The starting design is a 92-residue helical minibinder, modelled against a Phd/YefM family antitoxin from a type II toxin-antitoxin system of Luteolibacter. All structures and outcomes here are computed predictions, and none has been tested at the bench.

Target sequence: MRSELVTTLKRRATEIIDDLGEHQEPVLITQHGQPAAYLMSVESFSRMQKKMEILEGIARGEKSILEGRVVPHQDAKRRMARWLE

Starting design: MARKLLVELLLELGDPELNLSPEEYHREVLSRARDVIASSEEEGEEFVELAAEVLEEFAEEADPSSEESIRRLRRRVRGAKNYVMPKLEAEA

A model of the two together, with the target as the first chain:
Amino acid sequence: MRSELVTTLKRRATEIIDDLGEHQEPVLITQHGQPAAYLMSVESFSRMQKKMEILEGIARGEKSILEGRVVPHQDAKRRMARWLE
Amino acid sequence: MARKLLVELLLELGDPELNLSPEEYHREVLSRARDVIASSEEEGEEFVELAAEVLEEFAEEADPSSEESIRRLRRRVRGAKNYVMPKLEAEA
């Protein structure tokens, strides 16, 4: 992960923002030698949020299995037949 | 194409009666998740792509030499089947 000083951000904000869009890698902003913030593109943040929703949903799906709330395999296969053609 | 590949992954690898060794299971999850990612990028299927990326990450974190780790991977794939399949059905 790349890091930049707050003073560098002030001076090169547009360049740093453009680089975020190109590389999709967060930039750590430091101030007074300490980590202060992460910068990330709007796209990267949105993808991260959507992935977190999927992870949470999978965890709920796992809980359903433990509690005996399972869609029988043949029922799932039949309902998804359109996608399997 | 991508949706079909994801549905096939979840139905086949989420089947509790599937008889694959831990190492075979790990290879299948990883390989098929990567195939889904490639297809979904080409087709612009964001949800499918993100779901497959999550599955790929689960497989990459798993230790194929550890039965406990692969049992956890199997549970995660089954959980993904329960979460993802209804969402795909809603779009059909």

Binder helix 3 lies along the target from R47 to I58, pairing glutamates with basic side chains and covering a hydrophobic patch. Helix 4 continues across the target's G61 and I65 toward R79 and M80, while helix 1 meets its C-terminal stretch from H73 to L84. Each variant makes one swap in the binder and is compared with the best design so far.

## Variant 1: E49V

The prediction for E49V: a neutral change. Glutamate at this helix 3 position forms a salt bridge with the target's R47, which valine only grazes. The bridge seems dispensable, perhaps because binder E53 also pairs with R47. The swap is not kept.

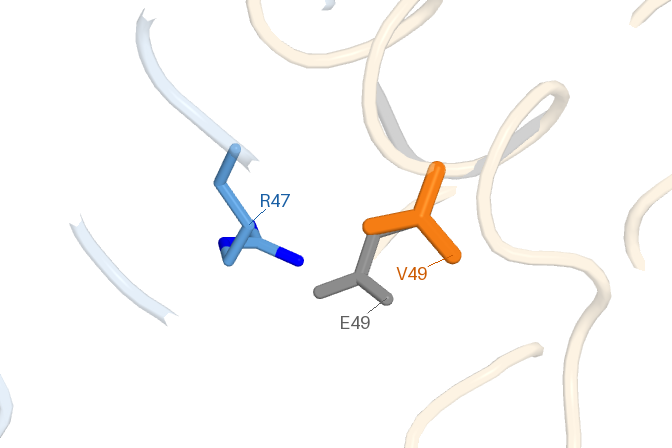
E49V beside target R47, with the old side chain in gray, the new one in orange and the target in blue. In every panel, a dashed line is a polar contact in that particular model; the text follows the consensus of the predictions, so the two can differ.

## Variant 2: Y83N

For the Y83N variant, modelled binding is on par with that of the starting design. The helix 4 tyrosine rests against target I54 and G57. Asparagine gives up I54 but stays on G57 and hydrogen bonds to its backbone. Elsewhere the binder gains contacts with target H73 and R47 and loses its hold on R79, so gains and losses may cancel. Y83 stays.

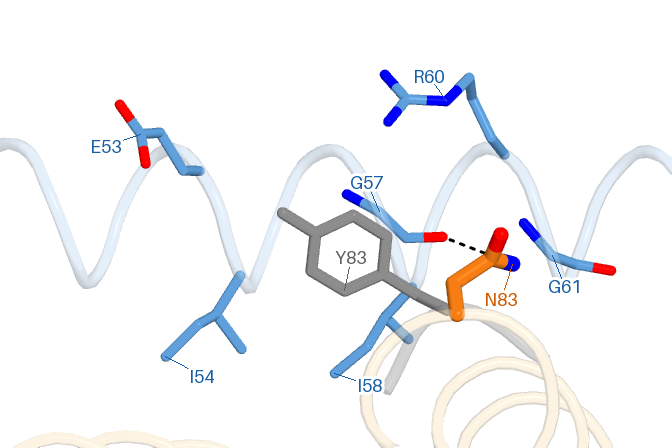
Y83N with target I54, G57, I58 and their neighbours.

## Variant 3: A80V

A80V is expected to weaken the complex. Both side chains sit against the target's I58 from helix 4, but with valine, helix 3 loses the packing of L50 on target K51 and of V54 on target I54. A likely reading is that the space suits a methyl group, and a branched side chain nudges the neighbouring helix out of place. Alanine is retained.

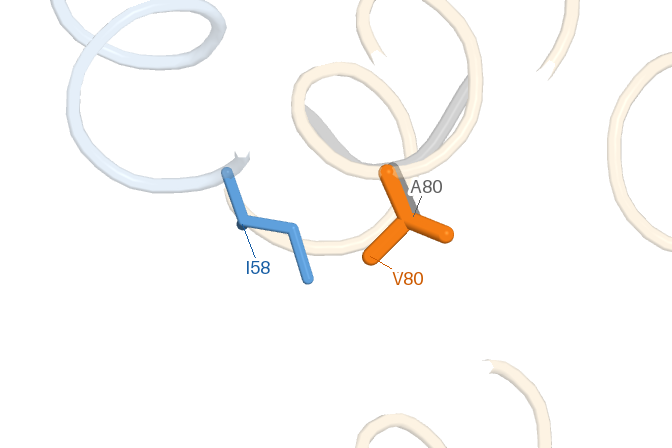
A80V next to target I58.

## Variant 4: A51T

The computed result for A51T: an improvement. This helix 3 residue only brushes the target's I54, as either alanine or threonine. Elsewhere, binder E8 comes off target L84 and binder K81 loses its hydrogen bond to target H73, so the contacts don't explain the gain. A51T is carried forward.

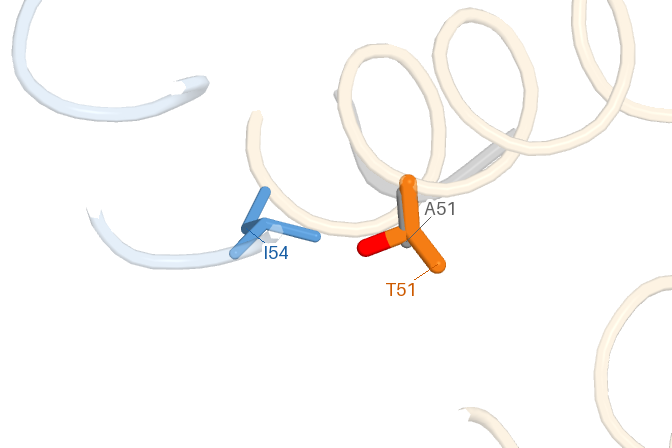
A51T next to target I54.

## Variant 5: E89K

With E89K, predicted binding is weaker than that of the best design so far. Near the end of helix 4, glutamate forms a salt bridge with target R79 and leans on W83. Lysine reaches target M80 instead and puts a positive charge beside R79. The binder's V7 and L88 also slip off M80, and its M85 off target A76. Charge repulsion plausibly loosens this whole patch, and E89 stays.

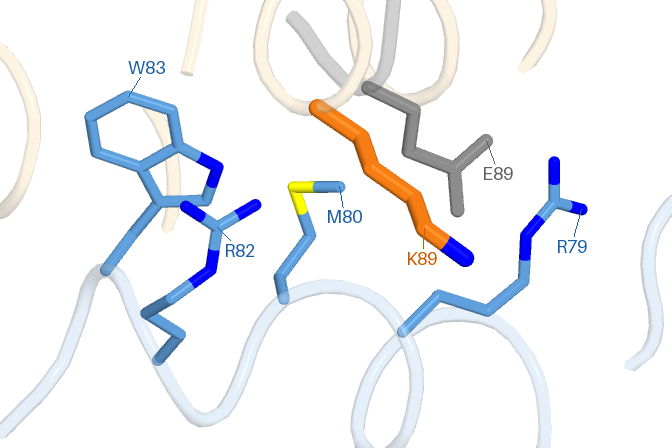
E89K among target R79, M80, R82 and W83.

## Variant 6: N82Y

N82Y is expected to strengthen the complex. In the best design so far, this helix 4 asparagine only skims target G61, S64, I65 and R69. Tyrosine packs against I65 and the target's loop residues V70 and V71, and hydrogen bonds to the V71 backbone. Its chemistry seems well matched, with a ring to cover aliphatic side chains and a polar tip for exposed main chain.

Nearby, binder L11 gains a backbone hydrogen bond to target H73 and binder P16 settles against the same histidine, though some packing on target A76 and M80 is lost. N82Y is carried forward alongside A51T.

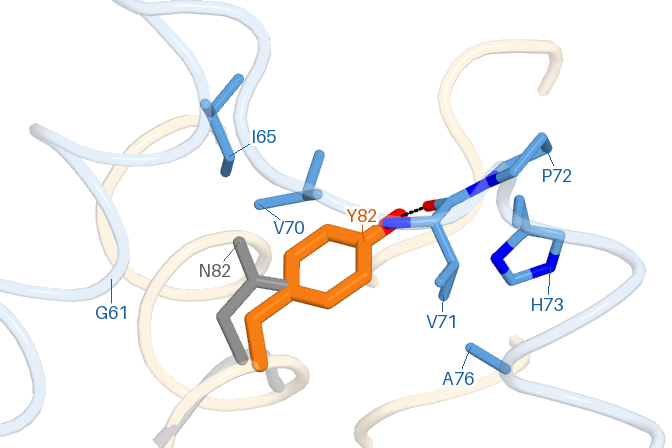
N82Y with target I65, V70, V71 and surrounding residues.

## Variant 7: E8Y

The prediction for E8Y: a setback. Either residue contacts the target's L84 from helix 1, so the ring finds no new partner. Over on helix 4, Y82 shifts toward target G61 and S64, losing both its packing and its hydrogen bond at V71, and M85 leaves target R79. The cost may therefore be indirect, with added bulk in one place disturbing the fit in another. E8 is retained.

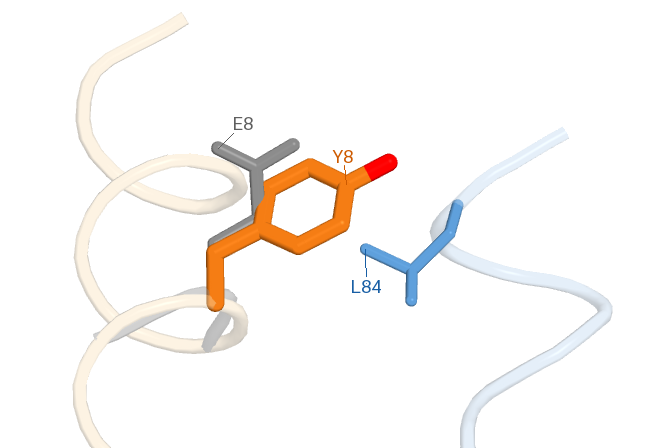
E8Y beside target L84.

## Variant 8: R76L

For the R76L variant, computed binding matches that of the best design so far. The helix 4 arginine makes only glancing contact with target I58 and E62, while leucine lies against E62. There is no steady salt bridge to lose, and a hydrophobic group probably gains little beside a glutamate. The swap is not adopted.

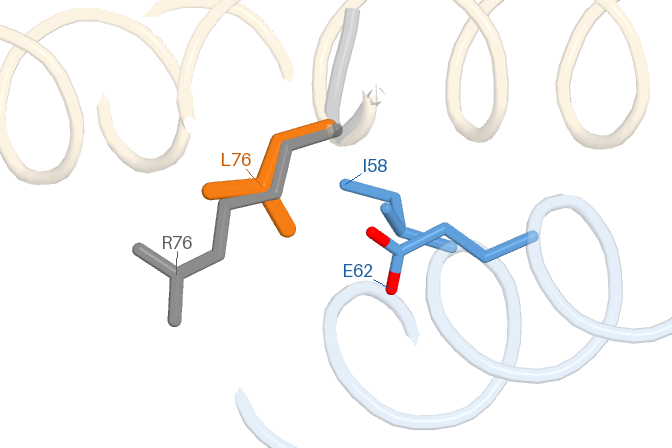
R76L with target I58 and E62.

## Variant 9: R78K

R78K is expected to leave the complex about as stable as before. Arginine reaches from helix 4 to lie on the target's I65, whereas the shorter lysine hardly meets it. With binder Y82 also covering I65, that contact may be redundant. R78 stays.

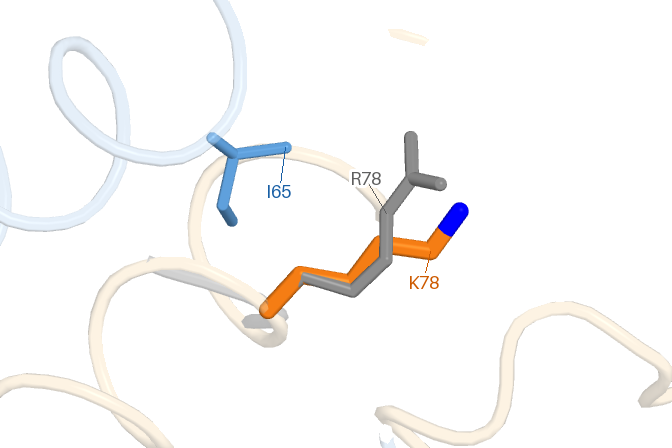
R78K next to target I65.

## Variant 10: R32Y

The modelled result for R32Y: no real change. Neither side chain at this helix 2 position makes lasting contact with the target, which probably explains why trading a charge for an aromatic ring matters so little. The swap is set aside.

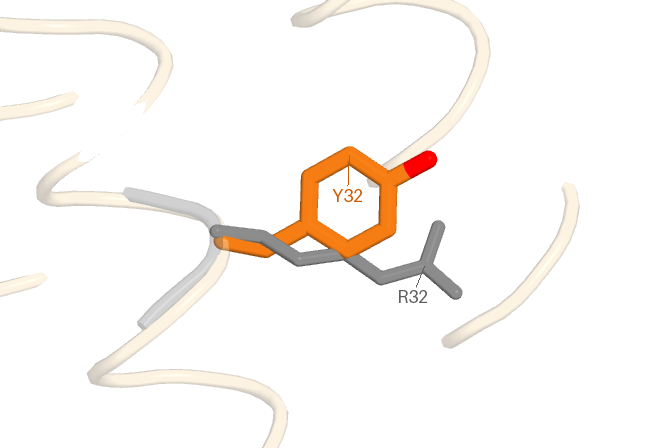
R32Y, with no target residue near enough to draw.

## Variant 11: L88F

With L88F, predicted binding is level with that of the best design so far. Leucine and phenylalanine both meet the target's W83 from helix 4, and binder T51 closes onto target I54 in the variant. Leucine apparently supplies enough hydrophobic surface here, with no bonus for pairing two aromatic rings. L88 remains.

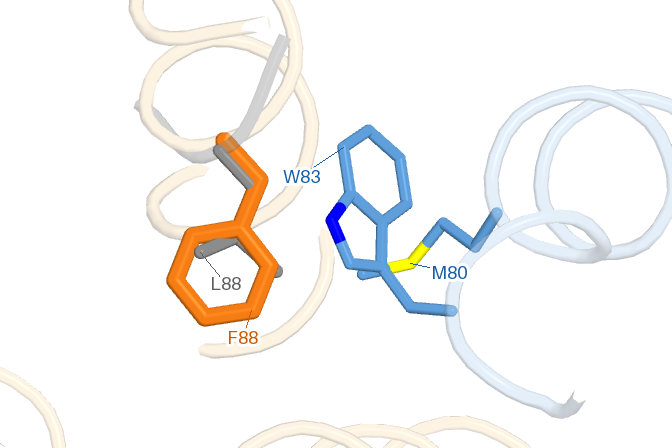
L88F with target M80 and W83.

## Variant 12: Y82F

Y82F is expected to weaken the complex. The swap removes only the hydroxyl from this helix 4 side chain. The ring still touches target I65 and V71, but it loses the V71 backbone hydrogen bond and trades V70 for G61 and S64. Binder L11 loses its hydrogen bond to target H73 and P16 its packing there, while a salt bridge appears between binder K4 and target E85.

This suggests that the hydroxyl contributes beyond the ring's bulk, probably by fastening it to the target's loop. Tyrosine is kept.

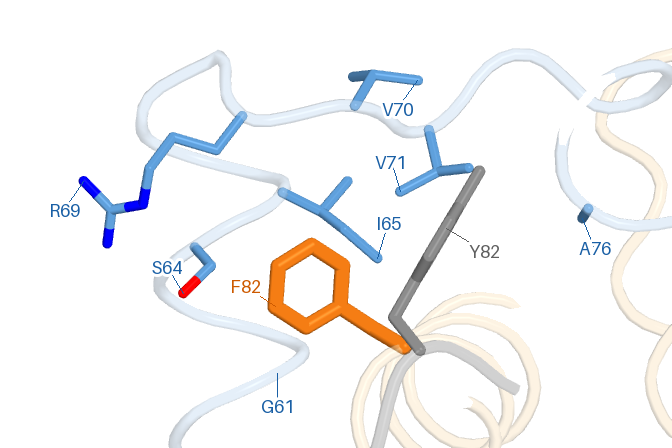
Y82F among target G61, S64, I65, V70, V71 and nearby residues.

## Variant 13: E42R

The prediction for E42R: neutral. The swap reverses a charge on helix 2, where neither residue engages the target consistently. The contrast with E89K suggests that the effect of a reversal depends on having a charged partner close by. E42 stays.

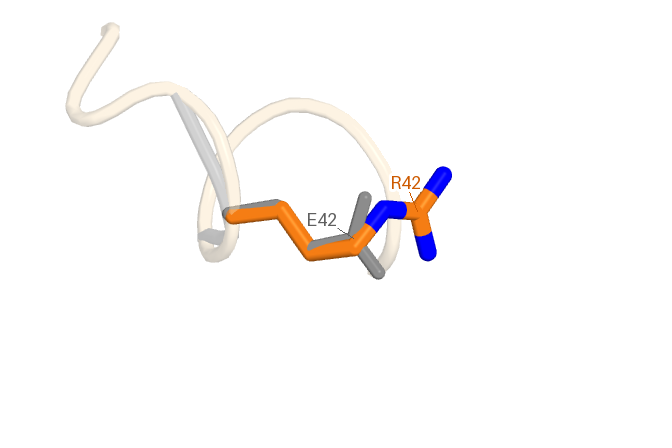
E42R, with no target residue in drawing range.

## Variant 14: E23K

For the E23K variant, modelled binding is similar to that of the best design so far. This is another charge reversal on helix 2, and neither glutamate nor lysine has a stable partner on the target, so there seems little to gain or lose. It is not carried forward.

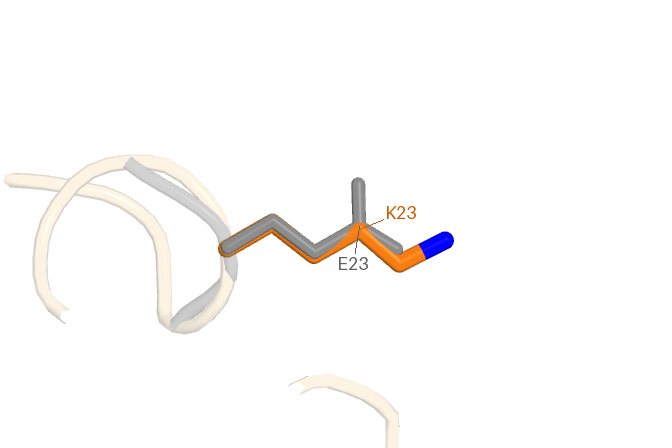
E23K, with no target residue close enough to appear.

## Variant 15: K81L

K81L is expected to make little difference to the strength of the complex. The helix 4 lysine hydrogen bonds to target H73 in the best design so far, and leucine scarcely reaches it. Other packing on target H73 and V71 is lost, while new contacts form with A76, M80 and W83. These may compensate, or the lysine's bond may simply be worth little. K81 remains.

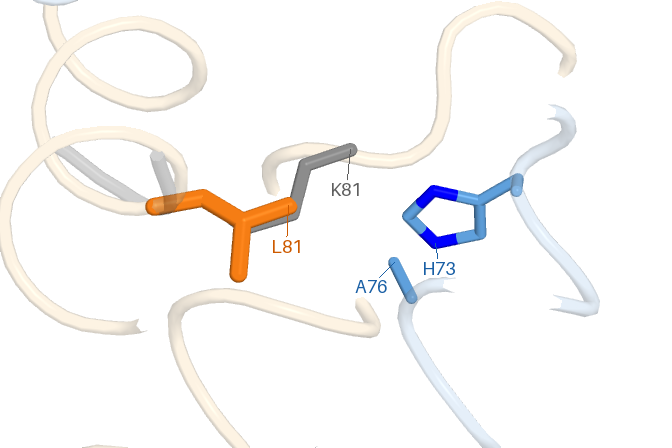
K81L with target H73 and A76.

## Variant 16: F58M

The computed result for F58M: an even trade. From helix 3, phenylalanine covers target L55 and I58. Methionine keeps only I58, while binder T51 gains contact with target I54. A flexible hydrophobic side chain seems an adequate substitute for the ring, but with no advantage predicted, F58 stays.

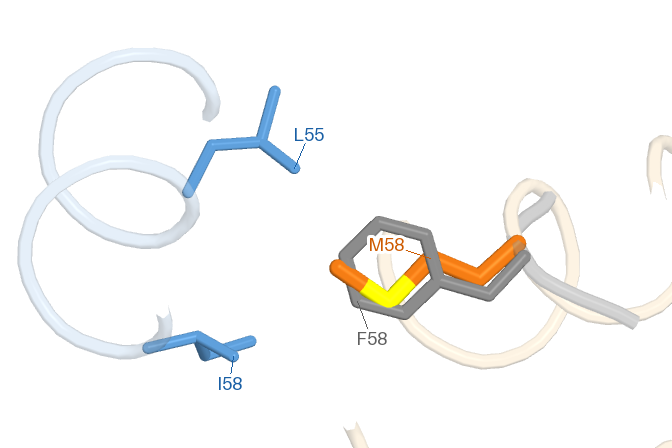
F58M beside target L55 and I58.

## Variant 17: E49D

With E49D, predicted binding is on par with that of the best design so far. Aspartate is a methylene shorter but preserves the salt bridge from helix 3 to target R47. Since valine is also tolerated without that bridge, this position appears to contribute little either way. E49 is retained.

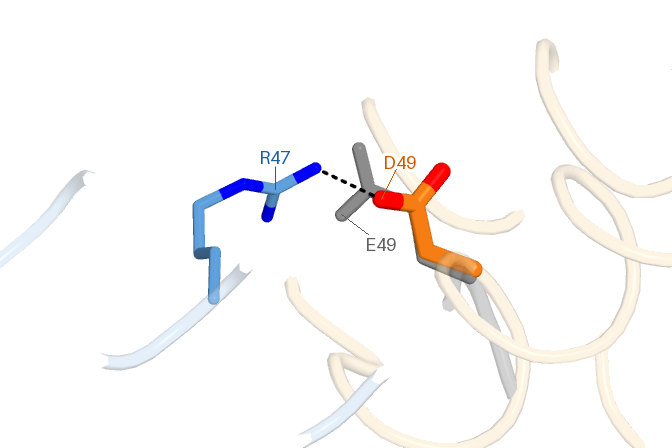
E49D next to target R47.

## Variant 18: R3K

R3K is expected to leave binding essentially unchanged. At the start of helix 1, both residues lie against the target's W83. Each offers a long aliphatic stem and a positive tip, features that generally suit a tryptophan ring and may make them interchangeable here. R3 stays.

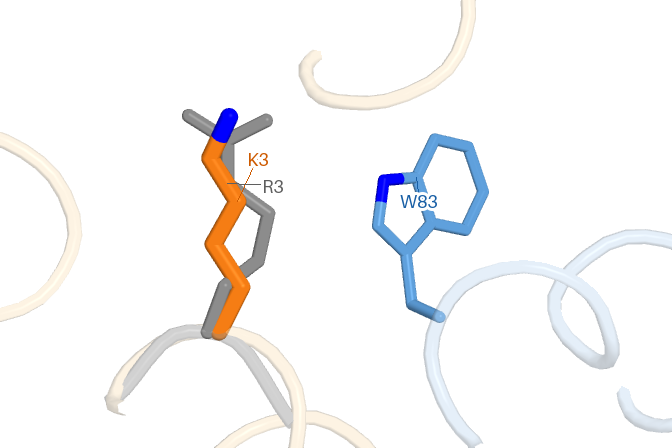
R3K beside target W83.

## Variant 19: E12D

The prediction for E12D: a neutral change. The swap shortens a helix 1 side chain and keeps its charge. Neither version holds a contact with the target, so the interface presumably has little to respond to. The swap is not kept.

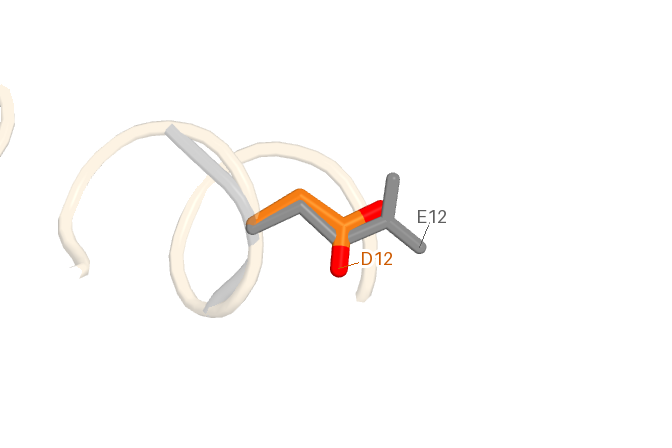
E12D, with no target residue near enough to show.

## The final design and what the target wants

The best design overall carries A51T and N82Y. It is predicted to bind far better than the starting design, and its interface is modelled with confidence.

Final design: MARKLLVELLLELGDPELNLSPEEYHREVLSRARDVIASSEEEGEEFVELTAEVLEEFAEEADPSSEESIRRLRRRVRGAKYYVMPKLEAEA

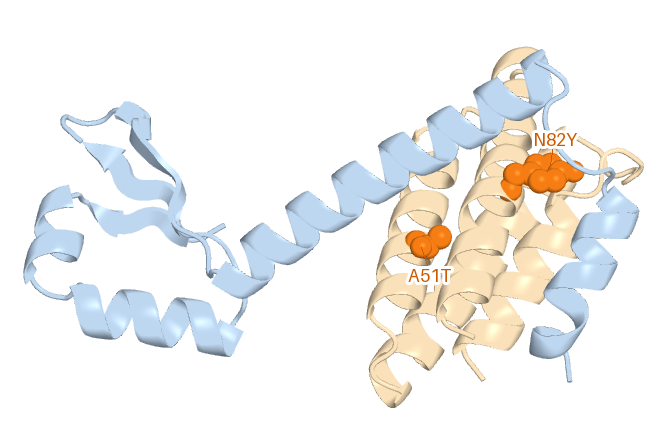
The whole final complex, with the target in pale blue, the binder in pale orange and the T51 and Y82 side chains as orange spheres.

The predictions favor a long hydrophobic interface with acidic residues at its ends. Binder F47, V54, F58, A80 and Y83 cover the target's I54, L55 and I58, while binder V7, L11, M85 and L88 gather around its M80, W83 and L84. Helix 3 glutamates face target R47, K50 and K51. Many of these positions are never varied, so their roles rest on the modelled structure alone.

The clearest preference is for tyrosine at binder position 82, with its ring on target I65, V70 and V71 and a hydrogen bond to the V71 backbone. The predictions also favor a small residue at 80, an acid at 89 opposite target R79, and threonine over alanine at 51, for reasons that remain unclear. Binder positions 3, 49, 58, 76, 78, 81, 83 and 88 tolerate the swaps tried, as do those away from the interface. The changes they disfavor are branched bulk at 80, a positive charge at 89, tyrosine at 8 and loss of the hydroxyl at 82.